# Mutating an antibody Fv against a Gilvibacter sensor protein

The target is the sensor of ECF-type sigma factor from Gilvibacter.

Target sequence: MKKFYYILLLSFMLIGFSADAQRQRPNPGEIEAQKTAFITNNLDLTPEQAQKFWPIYNASEKRMESIRRQQREALMKVRLNGGAVSDSEAWDLIENLMSWEQSMLDERKNLVAQLKGVVTPQQILKLKRAEEEFKRRLLQAMQRRRKN

Starting Fv, numbered sequentially along each chain: VH: EVQLQQSGPELVQPGASVKISCKTSGYTFTDYIMHWVKQSHGKSLEWIGGIQPGNGAKSYKQSFKDKATLTVDKSSSTAYMELNSLTSEDSAVYYCATGAFLYWGQGTLVTVSA VL: DILLTQSPAILSVSPGERVSFSCRASQSIGFILHWFQQRINGSPRLLIEYADTLASGIPSRFSGSGSGTDFTLTINSVESEDIADYYCQQVFKWPYTFGSGTKLEIK

In silico complex, binder last:
Amino acid sequence: MKKFYYILLLSFMLIGFSADAQRQRPNPGEIEAQKTAFITNNLDLTPEQAQKFWPIYNASEKRMESIRRQQREALMKVRLNGGAVSDSEAWDLIENLMSWEQSMLDERKNLVAQLKGVVTPQQILKLKRAEEEFKRRLLQAMQRRRKN
Amino acid sequence: EVQLQQSGPELVQPGASVKISCKTSGYTFTDYIMHWVKQSHGKSLEWIGGIQPGNGAKSYKQSFKDKATLTVDKSSSTAYMELNSLTSEDSAVYYCATGAFLYWGQGTLVTVSA
Amino acid sequence: DILLTQSPAILSVSPGERVSFSCRASQSIGFILHWFQQRINGSPRLLIEYADTLASGIPSRFSGSGSGTDFTLTINSVESEDIADYYCQQVFKWPYTFGSGTKLEIK
């Protein structure tokens, strides 16, 4: 199971859908397969490149999700406290948030370094846009299903 | 403007080989996989394989692995497909396509005479 | 290999009519499907990418829909220049495959 799978599944569960409503959602394996096909196509990866790219990318996403989880936990702590924090606690949180953003940037730099020699730099340039466009298409598809 | 100009029609005997060229212009040759597609008379399109010109990485549909050989010449922005050991089953129009199938060549008719 | 089944094989319509082309995949491919037009003696022309997005330069009378296994290409008002064969293609996984095609004729 991929990190995107758990995040997306938890989003649907928090909306409080019944068991019958859950049958109408894409299964998490299908969403991950669509993402794989979409990014592979948008970077124009060959099968040989994809075989090497995907283990590297998936490992990077696992590490990135670990950082995002820490960020979410810190922000949840403030929310559970009704937004009340001391000046000292607020400054500590600000510093940690900046530190987590630096760690996410470092992880993206590490991903790029690992992809050298696996894919072309032109393919790497397309990665961020492909990721954002996939998320946009997935969100639009979920919104259309709700309206119908 | 993007152009994919394929070599002209081929009339060949069984057992021969043919090498089809696809000369490109109007885009960066190494940005996209060059795909090759077969269309037999009155039949649908069949993907043969593709080659990434930047590093020469290639893939083939299994049924074409022993039939087709894909190559590129980066200096002339030209892709090639060689078909070997031709039979009447290889008579078709062959297309090159790139830009994630946005741009297509005009097609090359290969006729294998009996 | 993923089989794409197109139906019907031939559509005959009058100018100005709405027409729909069907493509069914042998397994779920999400939205990872393209549509092509091929006029007589012409090369394939990309119409729709990723089930519902018009390719560059394609008239708005063309639209696409569907996901999973069932896909539809629609021309909302057929013009004489639309006489062609129409193909769906999956790029969900290798090998890429095309449907058998539907021929559009004008009465």
């Amino acid at each position: 199971m991929k990190k995107f799978y758990y995040i997306l599944l938890l989003s649907f569960m928090l909306i409080g859908f019944s068991a019958d409503a859950q049958r109408q959602r894409p299964n998490p394996g299908e969403i991950e397969a669509q993402k794989t096909a979409f990014i592979t196509n948008n970077l124009d990866l060959t099968p040989e490149q994809a075989q090497k790219f995907w283990p590297i990318y998936n490992a990077s996403e696992k590490r990135m999700e670990s950082i995002r989880r820490q960020q979410r936990e810190a922000l949840m702590k403030v929310r559970l406290n009704g937004g009340a924090v001391s000046d000292s606690e607020a400054w500590d949180l600000i510093e940690n948030l900046m530190s987590w953003e630096q760690s996410m940037l470092d992880e993206r730099k590490n991903l790029v370094a690992q992809l050298k020699g696996v894919v072309t730099p032109q393919q790497i340039l397309k990665l961020k846009r492909a990721e954002e466009e996939f998320k946009r298409r997935l969100l639009q598809a979920m919104q259309r299903r709700r309206k119908n | 403007e993007v152009q994919l100009q394929q070599s002209g029609p081929e009339l060949v005997q069984p057992g021969a080989s043919v090498k089809i060229s696809c000369k490109t212009s109007g885009y960066t040759f190494t940005d996209y996989i060059m795909h090759w597609v077969k269309q037999s008379h009155g039949k649908s399109l069949e993907w043969i394989g593709g080659i990434q010109p930047g590093n020469g990485a290639k893939s083939y549909k299994q049924s074409f692995k022993d039939k087709a050989t894909l190559t590129v010449d980066k200096s002339s922005s030209t892709a090639y497909m060689e078909l070997n050991s031709l039979t009447s089953e290889d008579s078709a129009v062959y297309y090159c396509a790139t830009g994630a199938f946005l741009y297509w060549g005009q097609g090359t008719l290969v006729t294998v005479s009996a | 290999d993923i089989l794409l089944t197109q139906s019907p094989a031939i559509l005959s319509v009058s100018p100005g009519e709405r027409v729909s082309f069907s493509c069914r995949a042998s397994q779920s491919i999400g939205f990872i499907l393209h549509w092509f037009q091929q006029r007589i003696n012409g090369s394939p022309r990309l119409l729709i990418e990723y089930a519902d997005t018009l390719a560059s330069g394609i008239p708005s009378r063309f639209s696409g829909s569907g996901s999973g296994t069932d896909f539809t290409l629609t021309i909302n008002s057929v013009e004489s220049e639309d006489i062609a064969d129409y193909y769906c293609q999956q790029v969900f996984k290798w090998p890429y495959t095309f449907g058998s095609g539907t021929k559009l004729e004008i009465k």

Nothing here has been measured: all structures and outcomes are computed predictions.

## 1. VL V91T

According to the prediction, the VL V91T variant binds the target better than the starting design. VL Val91, in CDR-L3, rests against target Asn41 and hydrogen-bonds to it through the backbone. Threonine keeps the backbone bond and adds one from its side chain. The two residues are nearly the same size, so the gain probably comes from giving the asparagine's amide a polar partner without crowding it. This variant becomes the incumbent, the design on which further mutations are made.

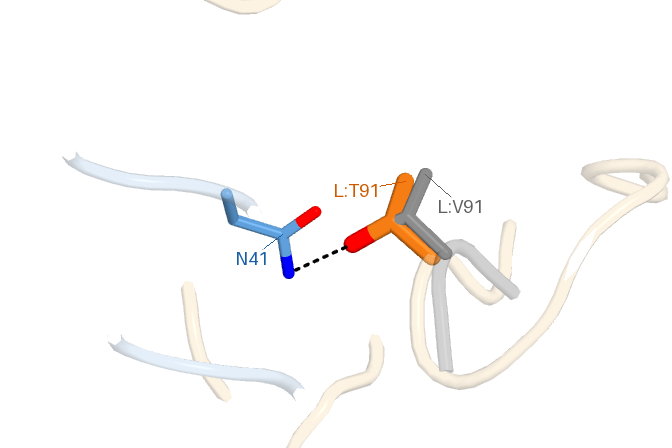
VL V91T beside target Asn41, with the old side chain in gray, the new one in orange and the target in blue. Dashes in these pictures mark polar contacts in a single prediction; some don't hold up in repeat predictions, and the text doesn't count them.

## 2. VH D31T

When VH D31T is introduced, the predicted complex is about as tight as before. VH Asp31, in CDR-H1, only grazes target Asp44, Gln122 and Lys126, and threonine is just as loosely engaged with Asp44 and Lys126. The charge seems to contribute little in this setting. The incumbent stays.

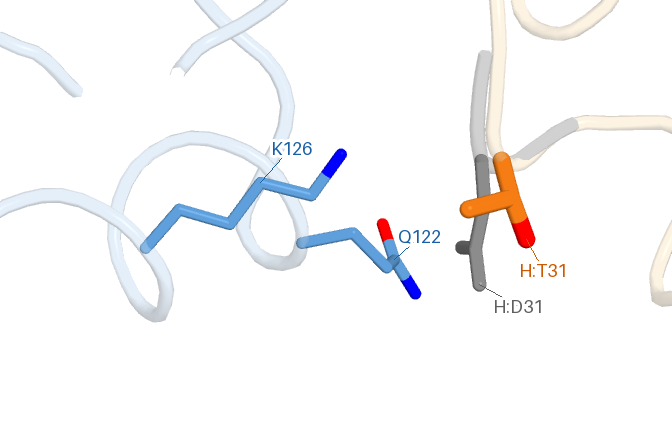
VH D31T with target Gln122 and Lys126.

## 3. VL S28H

If the binder acquires VL S28H, the complex is expected to be about as stable as before. VL Ser28, in CDR-L1, hardly reaches target Glu30, whereas histidine lies against it and forms a hydrogen bond. The new contact brings no clear benefit, perhaps because it merely replaces bonds to water. The mutation is not kept.

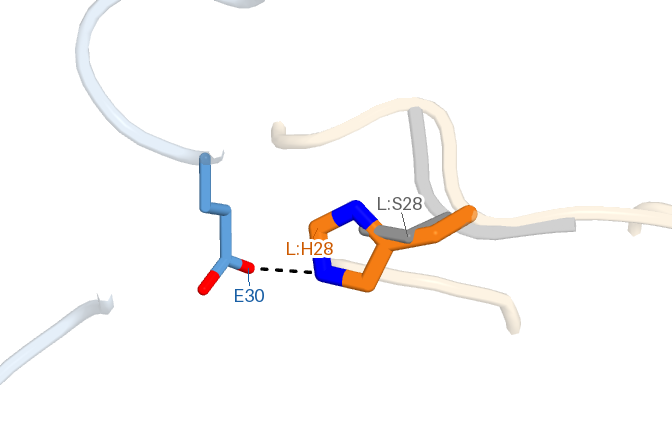
VL S28H with target Glu30.

## 4. VL G30L

The prediction has the VL G30L variant binding far worse than the incumbent. VL Gly30, in CDR-L1, makes only faint contact with target Gln34, yet with leucine the Fv cannot be placed reliably on the target. Losing so faint a contact does not explain the result. There may be no room for a large side chain, or the loop may need a backbone shape that glycine adopts easily. Glycine stays.

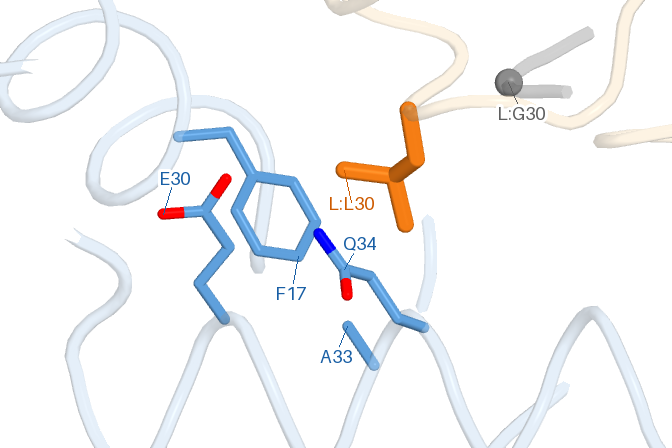
VL G30L with target Phe17, Glu30, Ala33 and Gln34.

## 5. VL F31L + VL T91P

With VL F31L + VL T91P introduced, the modelled complex is much weaker. In the incumbent, VL Phe31 of CDR-L1 nestles among target Gln34, Phe38, Phe134 and Arg137, while VL Thr91 hydrogen-bonds to target Asn41. The variant has no dependable binding geometry. Leucine lacks the flat aromatic surface, and proline removes the hydroxyl and constrains the backbone, so either could be responsible. Both are discarded.

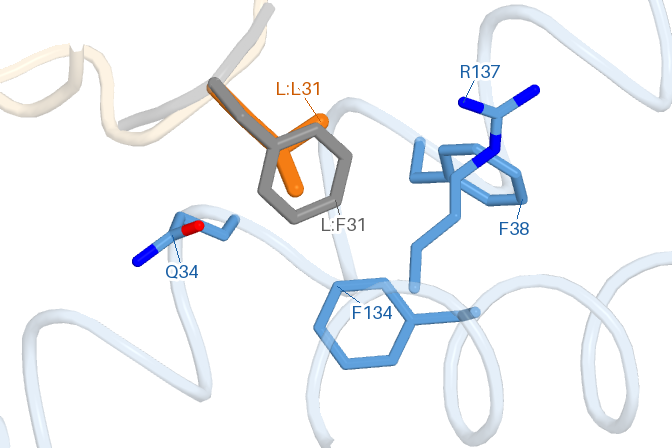
VL F31L with target Gln34, Phe38, Phe134 and Arg137.

## 6. VL T53D + VL W94Y

Assuming the binder acquires VL T53D + VL W94Y, the complex is predicted to be far less stable. In CDR-L2, VL Asp53 replaces threonine's hydrogen bond to target Arg137 with a salt bridge, but also brings negative charge close to target Glu133.

In CDR-L3, VL Trp94 covers target Thr40, Thr46, Pro47 and Ala50. The smaller tyrosine retains only the packing against Pro47, although it hydrogen-bonds to the backbone of target Leu45. Repulsion, lost packing or both may outweigh the new polar contacts. The incumbent stands.

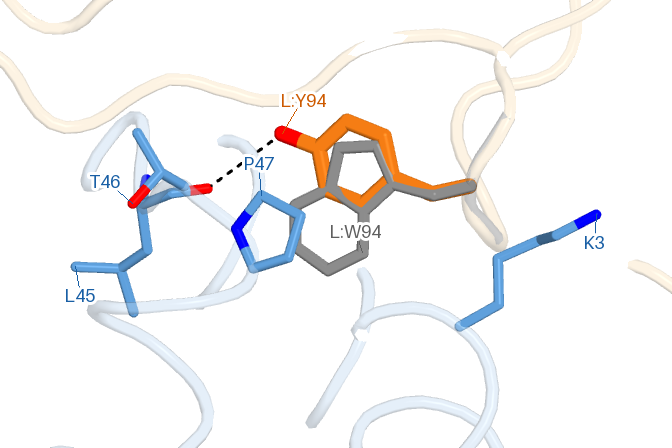
VL W94Y with target Lys3, Leu45, Thr46 and Pro47, the old binder superimposed on the new pose.

## 7. VH A57Y + VL D52G

According to the prediction, the VH A57Y + VL D52G variant binds worse than the incumbent. VH Ala57, in CDR-H2, touches target Thr46, and tyrosine extends that contact to Glu48. In CDR-L2, VL Asp52 forms a salt bridge with target Arg144, while glycine makes no lasting contact.

Elsewhere, VL Phe31 gains packing against target Leu138, and VL Thr53 against target Arg137. The missing salt bridge is a plausible cause of the loss, but the bulky tyrosine could also carry a cost. Neither mutation is kept.

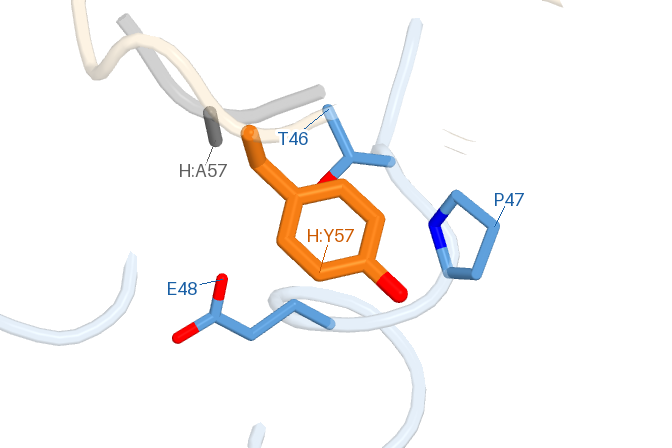
VH A57Y with target Thr46, Pro47 and Glu48.

## 8. VL Y50R

When VL Y50R is introduced, the computed complex is much weaker. VL Tyr50, in CDR-L2, lies against target Phe38 and Arg137 and hydrogen-bonds to target Asn42. With arginine, no trustworthy arrangement of the complex emerges. This single mutation shows that the position matters, probably because arginine both removes the ring and puts positive charge beside target Arg137. Tyrosine stays.

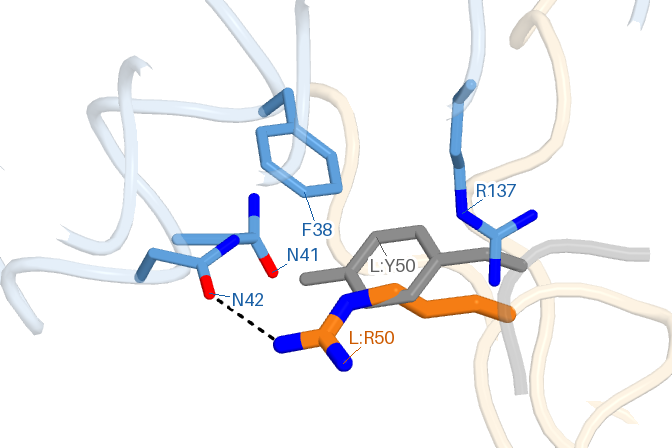
VL Y50R with target Phe38, Asn41, Asn42 and Arg137.

## 9. VH A57S + VL D52Y

If the binder acquires VH A57S + VL D52Y, the complex is expected to be more stable. VH Ser57 keeps alanine's contact with target Thr46, reaches Gln49, and hydrogen-bonds to Thr46 and Glu48, so a small hydroxyl side chain appears to suit this polar patch. VL Tyr52 gives up the salt bridge to target Arg144 and lies against that residue instead, as aromatic rings often do with arginine.

Around them, VH Tyr32 now meets target Asp44, VL Phe31 reaches target Leu138, and framework residue VL Glu49 forms a salt bridge with target Arg137. VH Gln52 loses its packing against target Thr46. The credit cannot be divided between the mutations, and both pass into the new incumbent.

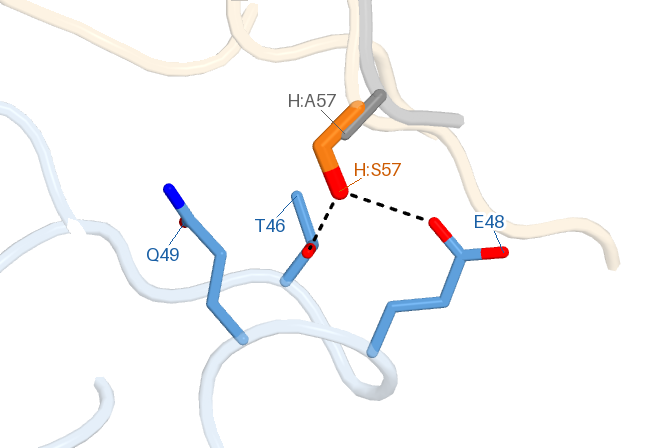
VH A57S with target Thr46, Glu48 and Gln49.

## 10. VH I33D + VL F31Q + VL I32Y

The VH I33D + VL F31Q + VL I32Y variant is predicted to bind far worse than the incumbent. VH Ile33, in CDR-H1, sits against target Asp44 and Thr46, with a backbone hydrogen bond to Asp44. In CDR-L1, VL Phe31 spans target Gln34, Phe38, Phe134, Arg137, Leu138 and Ala141, and VL Ile32 touches target Ala37 and Phe38.

The variant's position on the target is uncertain, so causes can only be suggested. Aspartate may repel target Asp44, glutamine may suit the largely nonpolar patch poorly, and tyrosine may be too large. All three are dropped.

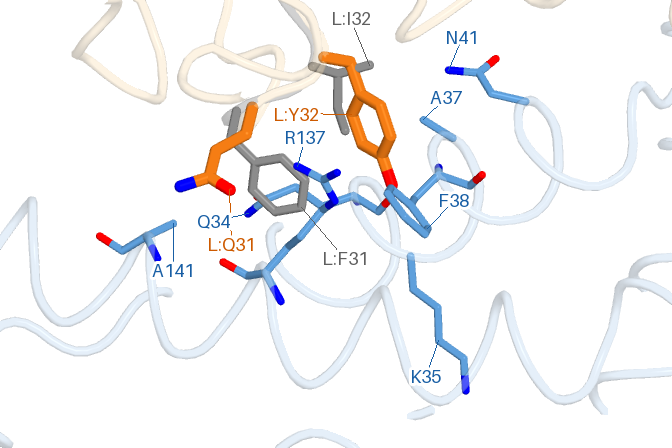
VL F31Q + VL I32Y superimposed on the earlier design's pose, with target residues including Gln34, Ala37, Phe38 and Arg137.

## 11. VH S57A + VL Y52D + VL W94F

Once VH S57A + VL Y52D + VL W94F is introduced, the modelled complex is much weaker. The first two mutations undo variant 9. VH Ala57 loses the hydrogen bonds to target Thr46 and Glu48, and VL Asp52 trades packing for salt bridges to target Arg137 and Arg144. VL Phe94 still meets target Thr46 and Pro47 but no longer covers Thr40 or Ala50.

VL Ser28 gains a hydrogen bond to target Glu30, while VL Phe31 loses target Leu138 and VL Glu49 its salt bridge. The reversions probably explain part of the loss. As in variant 6, a smaller ring at VL 94 may also contribute, though it is not tested alone. The incumbent is unchanged.

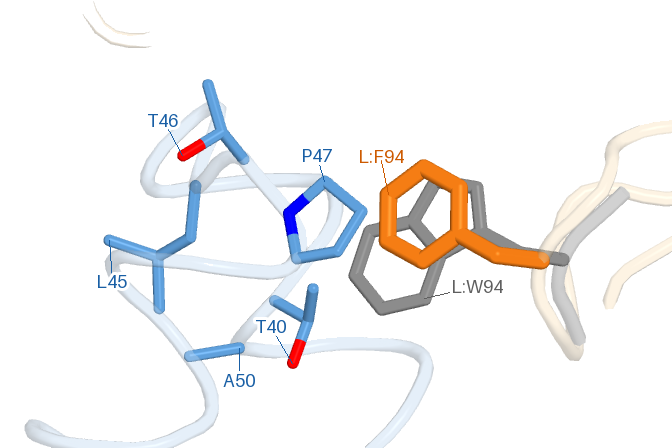
VL W94F with target Thr40, Leu45, Thr46, Pro47 and Ala50.

## 12. VL F31I

Assuming the binder acquires VL F31I, the complex is predicted to be less stable. Of phenylalanine's broad packing, isoleucine retains only that against target Arg137, alongside a backbone hydrogen bond to target Gln34. VH Tyr32 also loses its contact with target Asp44. Hydrophobicity alone seems insufficient here: the shorter, branched side chain apparently cannot span the helical surface from target Phe38 to Leu138. Phenylalanine stays.

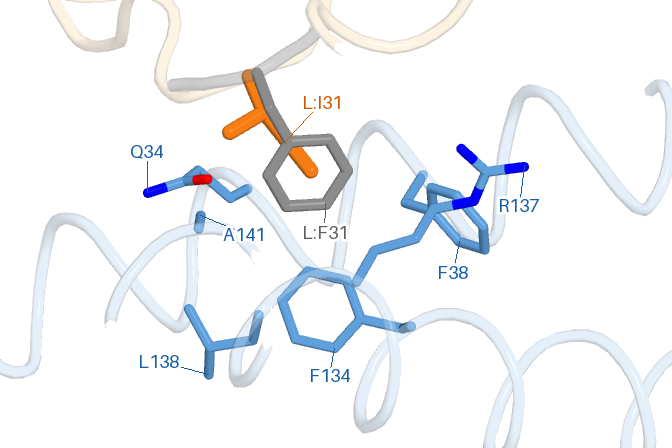
VL F31I with target Gln34, Phe38, Phe134, Arg137, Leu138 and Ala141.

## 13. VL Y50N + VL T91I

According to the prediction, the VL Y50N + VL T91I variant binds far worse than the incumbent. No reliable bound structure is obtained. Asparagine is probably too short to replace VL Tyr50 against target Phe38, Asn42 and Arg137, while isoleucine adds bulk at VL 91 and removes the hydroxyl that bonds to target Asn41. Variants 8 and 1 make both changes suspect, and neither is kept.

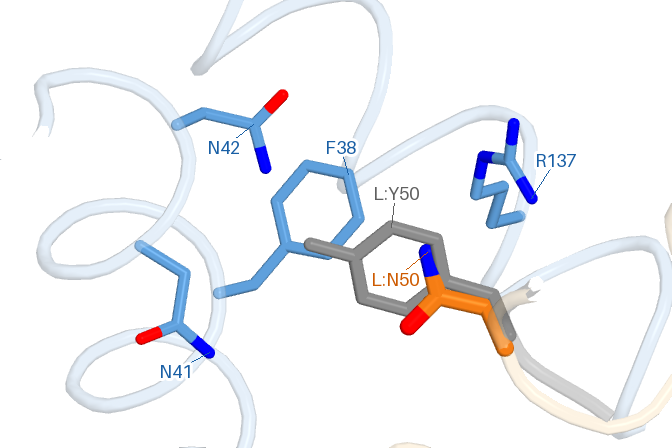
VL Y50N with target Phe38, Asn41, Asn42 and Arg137.

## 14. VH Y32T + VL G30N + VL Y52R

When VH Y32T + VL G30N + VL Y52R is introduced, the predicted complex is much weaker. Its geometry is too uncertain to assign new contacts. Threonine removes the CDR-H1 ring that lies against target Asp44, asparagine puts a side chain on the glycine near target Gln34, and arginine brings like charge to the position facing target Arg144. The glycine replacement echoes variant 4, but any of the three could contribute. The incumbent stands.

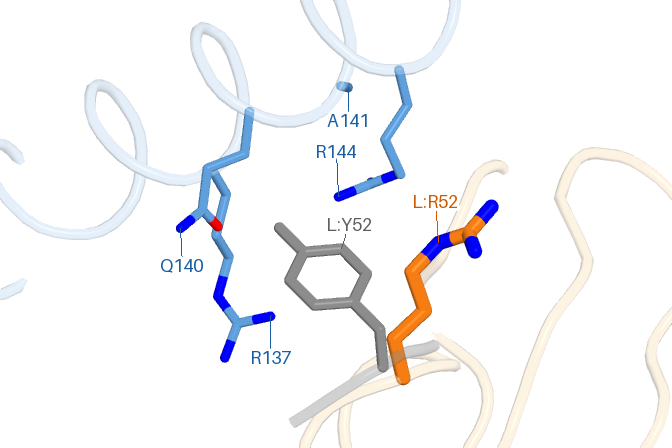
VL Y52R with target Arg137, Gln140, Ala141 and Arg144.

## 15. VH Y32R + VH I33M + VH G99K

If the binder acquires VH Y32R + VH I33M + VH G99K, the complex is expected to be more stable. VH Arg32 preserves tyrosine's packing against target Asp44 and adds a salt bridge to it, plus a hydrogen bond to the backbone of target Asn41. It also comes close to the like charge of target Lys126. VH Met33 keeps isoleucine's backbone bond and packing with target Asp44, but not the contact with Thr46. VH 99, in CDR-H3, has no persistent target contact as either glycine or lysine.

Elsewhere, VH Asp31 gains a salt bridge to target Lys126, and VL Tyr50 a hydrogen bond to target Asn41. VH Ser57 loses its hydrogen bond to target Thr46, and VL Phe31 its packing against target Phe38. The new charge pairs are a plausible source of the gain, although no mutation is isolated. All three are kept.

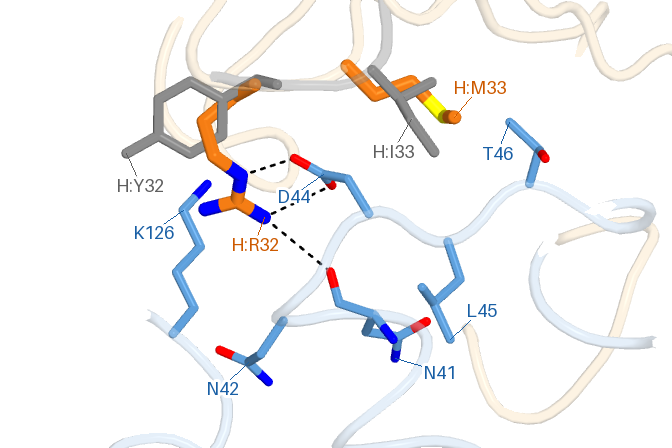
VH Y32R + VH I33M with target Asn41, Asn42, Asp44, Leu45, Thr46 and Lys126.

## The final design and what the target wants

Variant 15 is the best design overall, predicted to bind far better than the start and with a confidently modelled interface. It carries VH Y32R + VH I33M + VH A57S + VH G99K + VL D52Y + VL V91T.

Final sequence: VH: EVQLQQSGPELVQPGASVKISCKTSGYTFTDRMMHWVKQSHGKSLEWIGGIQPGNGSKSYKQSFKDKATLTVDKSSSTAYMELNSLTSEDSAVYYCATKAFLYWGQGTLVTVSA VL: DILLTQSPAILSVSPGERVSFSCRASQSIGFILHWFQQRINGSPRLLIEYAYTLASGIPSRFSGSGSGTDFTLTINSVESEDIADYYCQQTFKWPYTFGSGTKLEIK

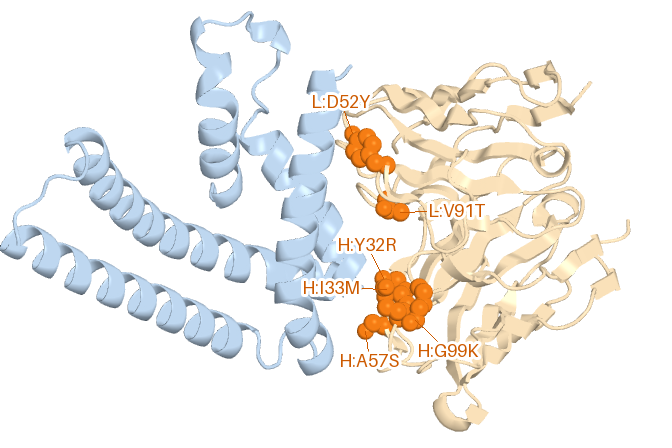
The final complex, with the target in pale blue, the binder in pale orange and the side chains that differ from the start as orange spheres.

The predictions favor aromatic VL side chains against the target's helices and the adjoining loop. VL Phe31 lies against target Gln34, Phe134 and Leu138, VL Tyr50 against target Phe38 and Arg137, and VL Trp94 over the surface around target Pro47. Single mutations support the first two, while the case for tryptophan rests on combined changes.

Around these rings, the predictions favor well-matched polar partners, most clearly a small hydroxyl side chain at VL 91 for target Asn41. Serine at VH 57 near target Glu48, tyrosine at VL 52 against target Arg144, and arginine at VH 32 with a nonpolar VH 33 against target Asp44 are favored as parts of combinations.

They argue against shrinking the aromatic residues, replacing VL Gly30 or putting positive charge at VL 50. An extra hydrogen bond or salt bridge does not guarantee better predicted binding, especially when packing is lost in the same variant.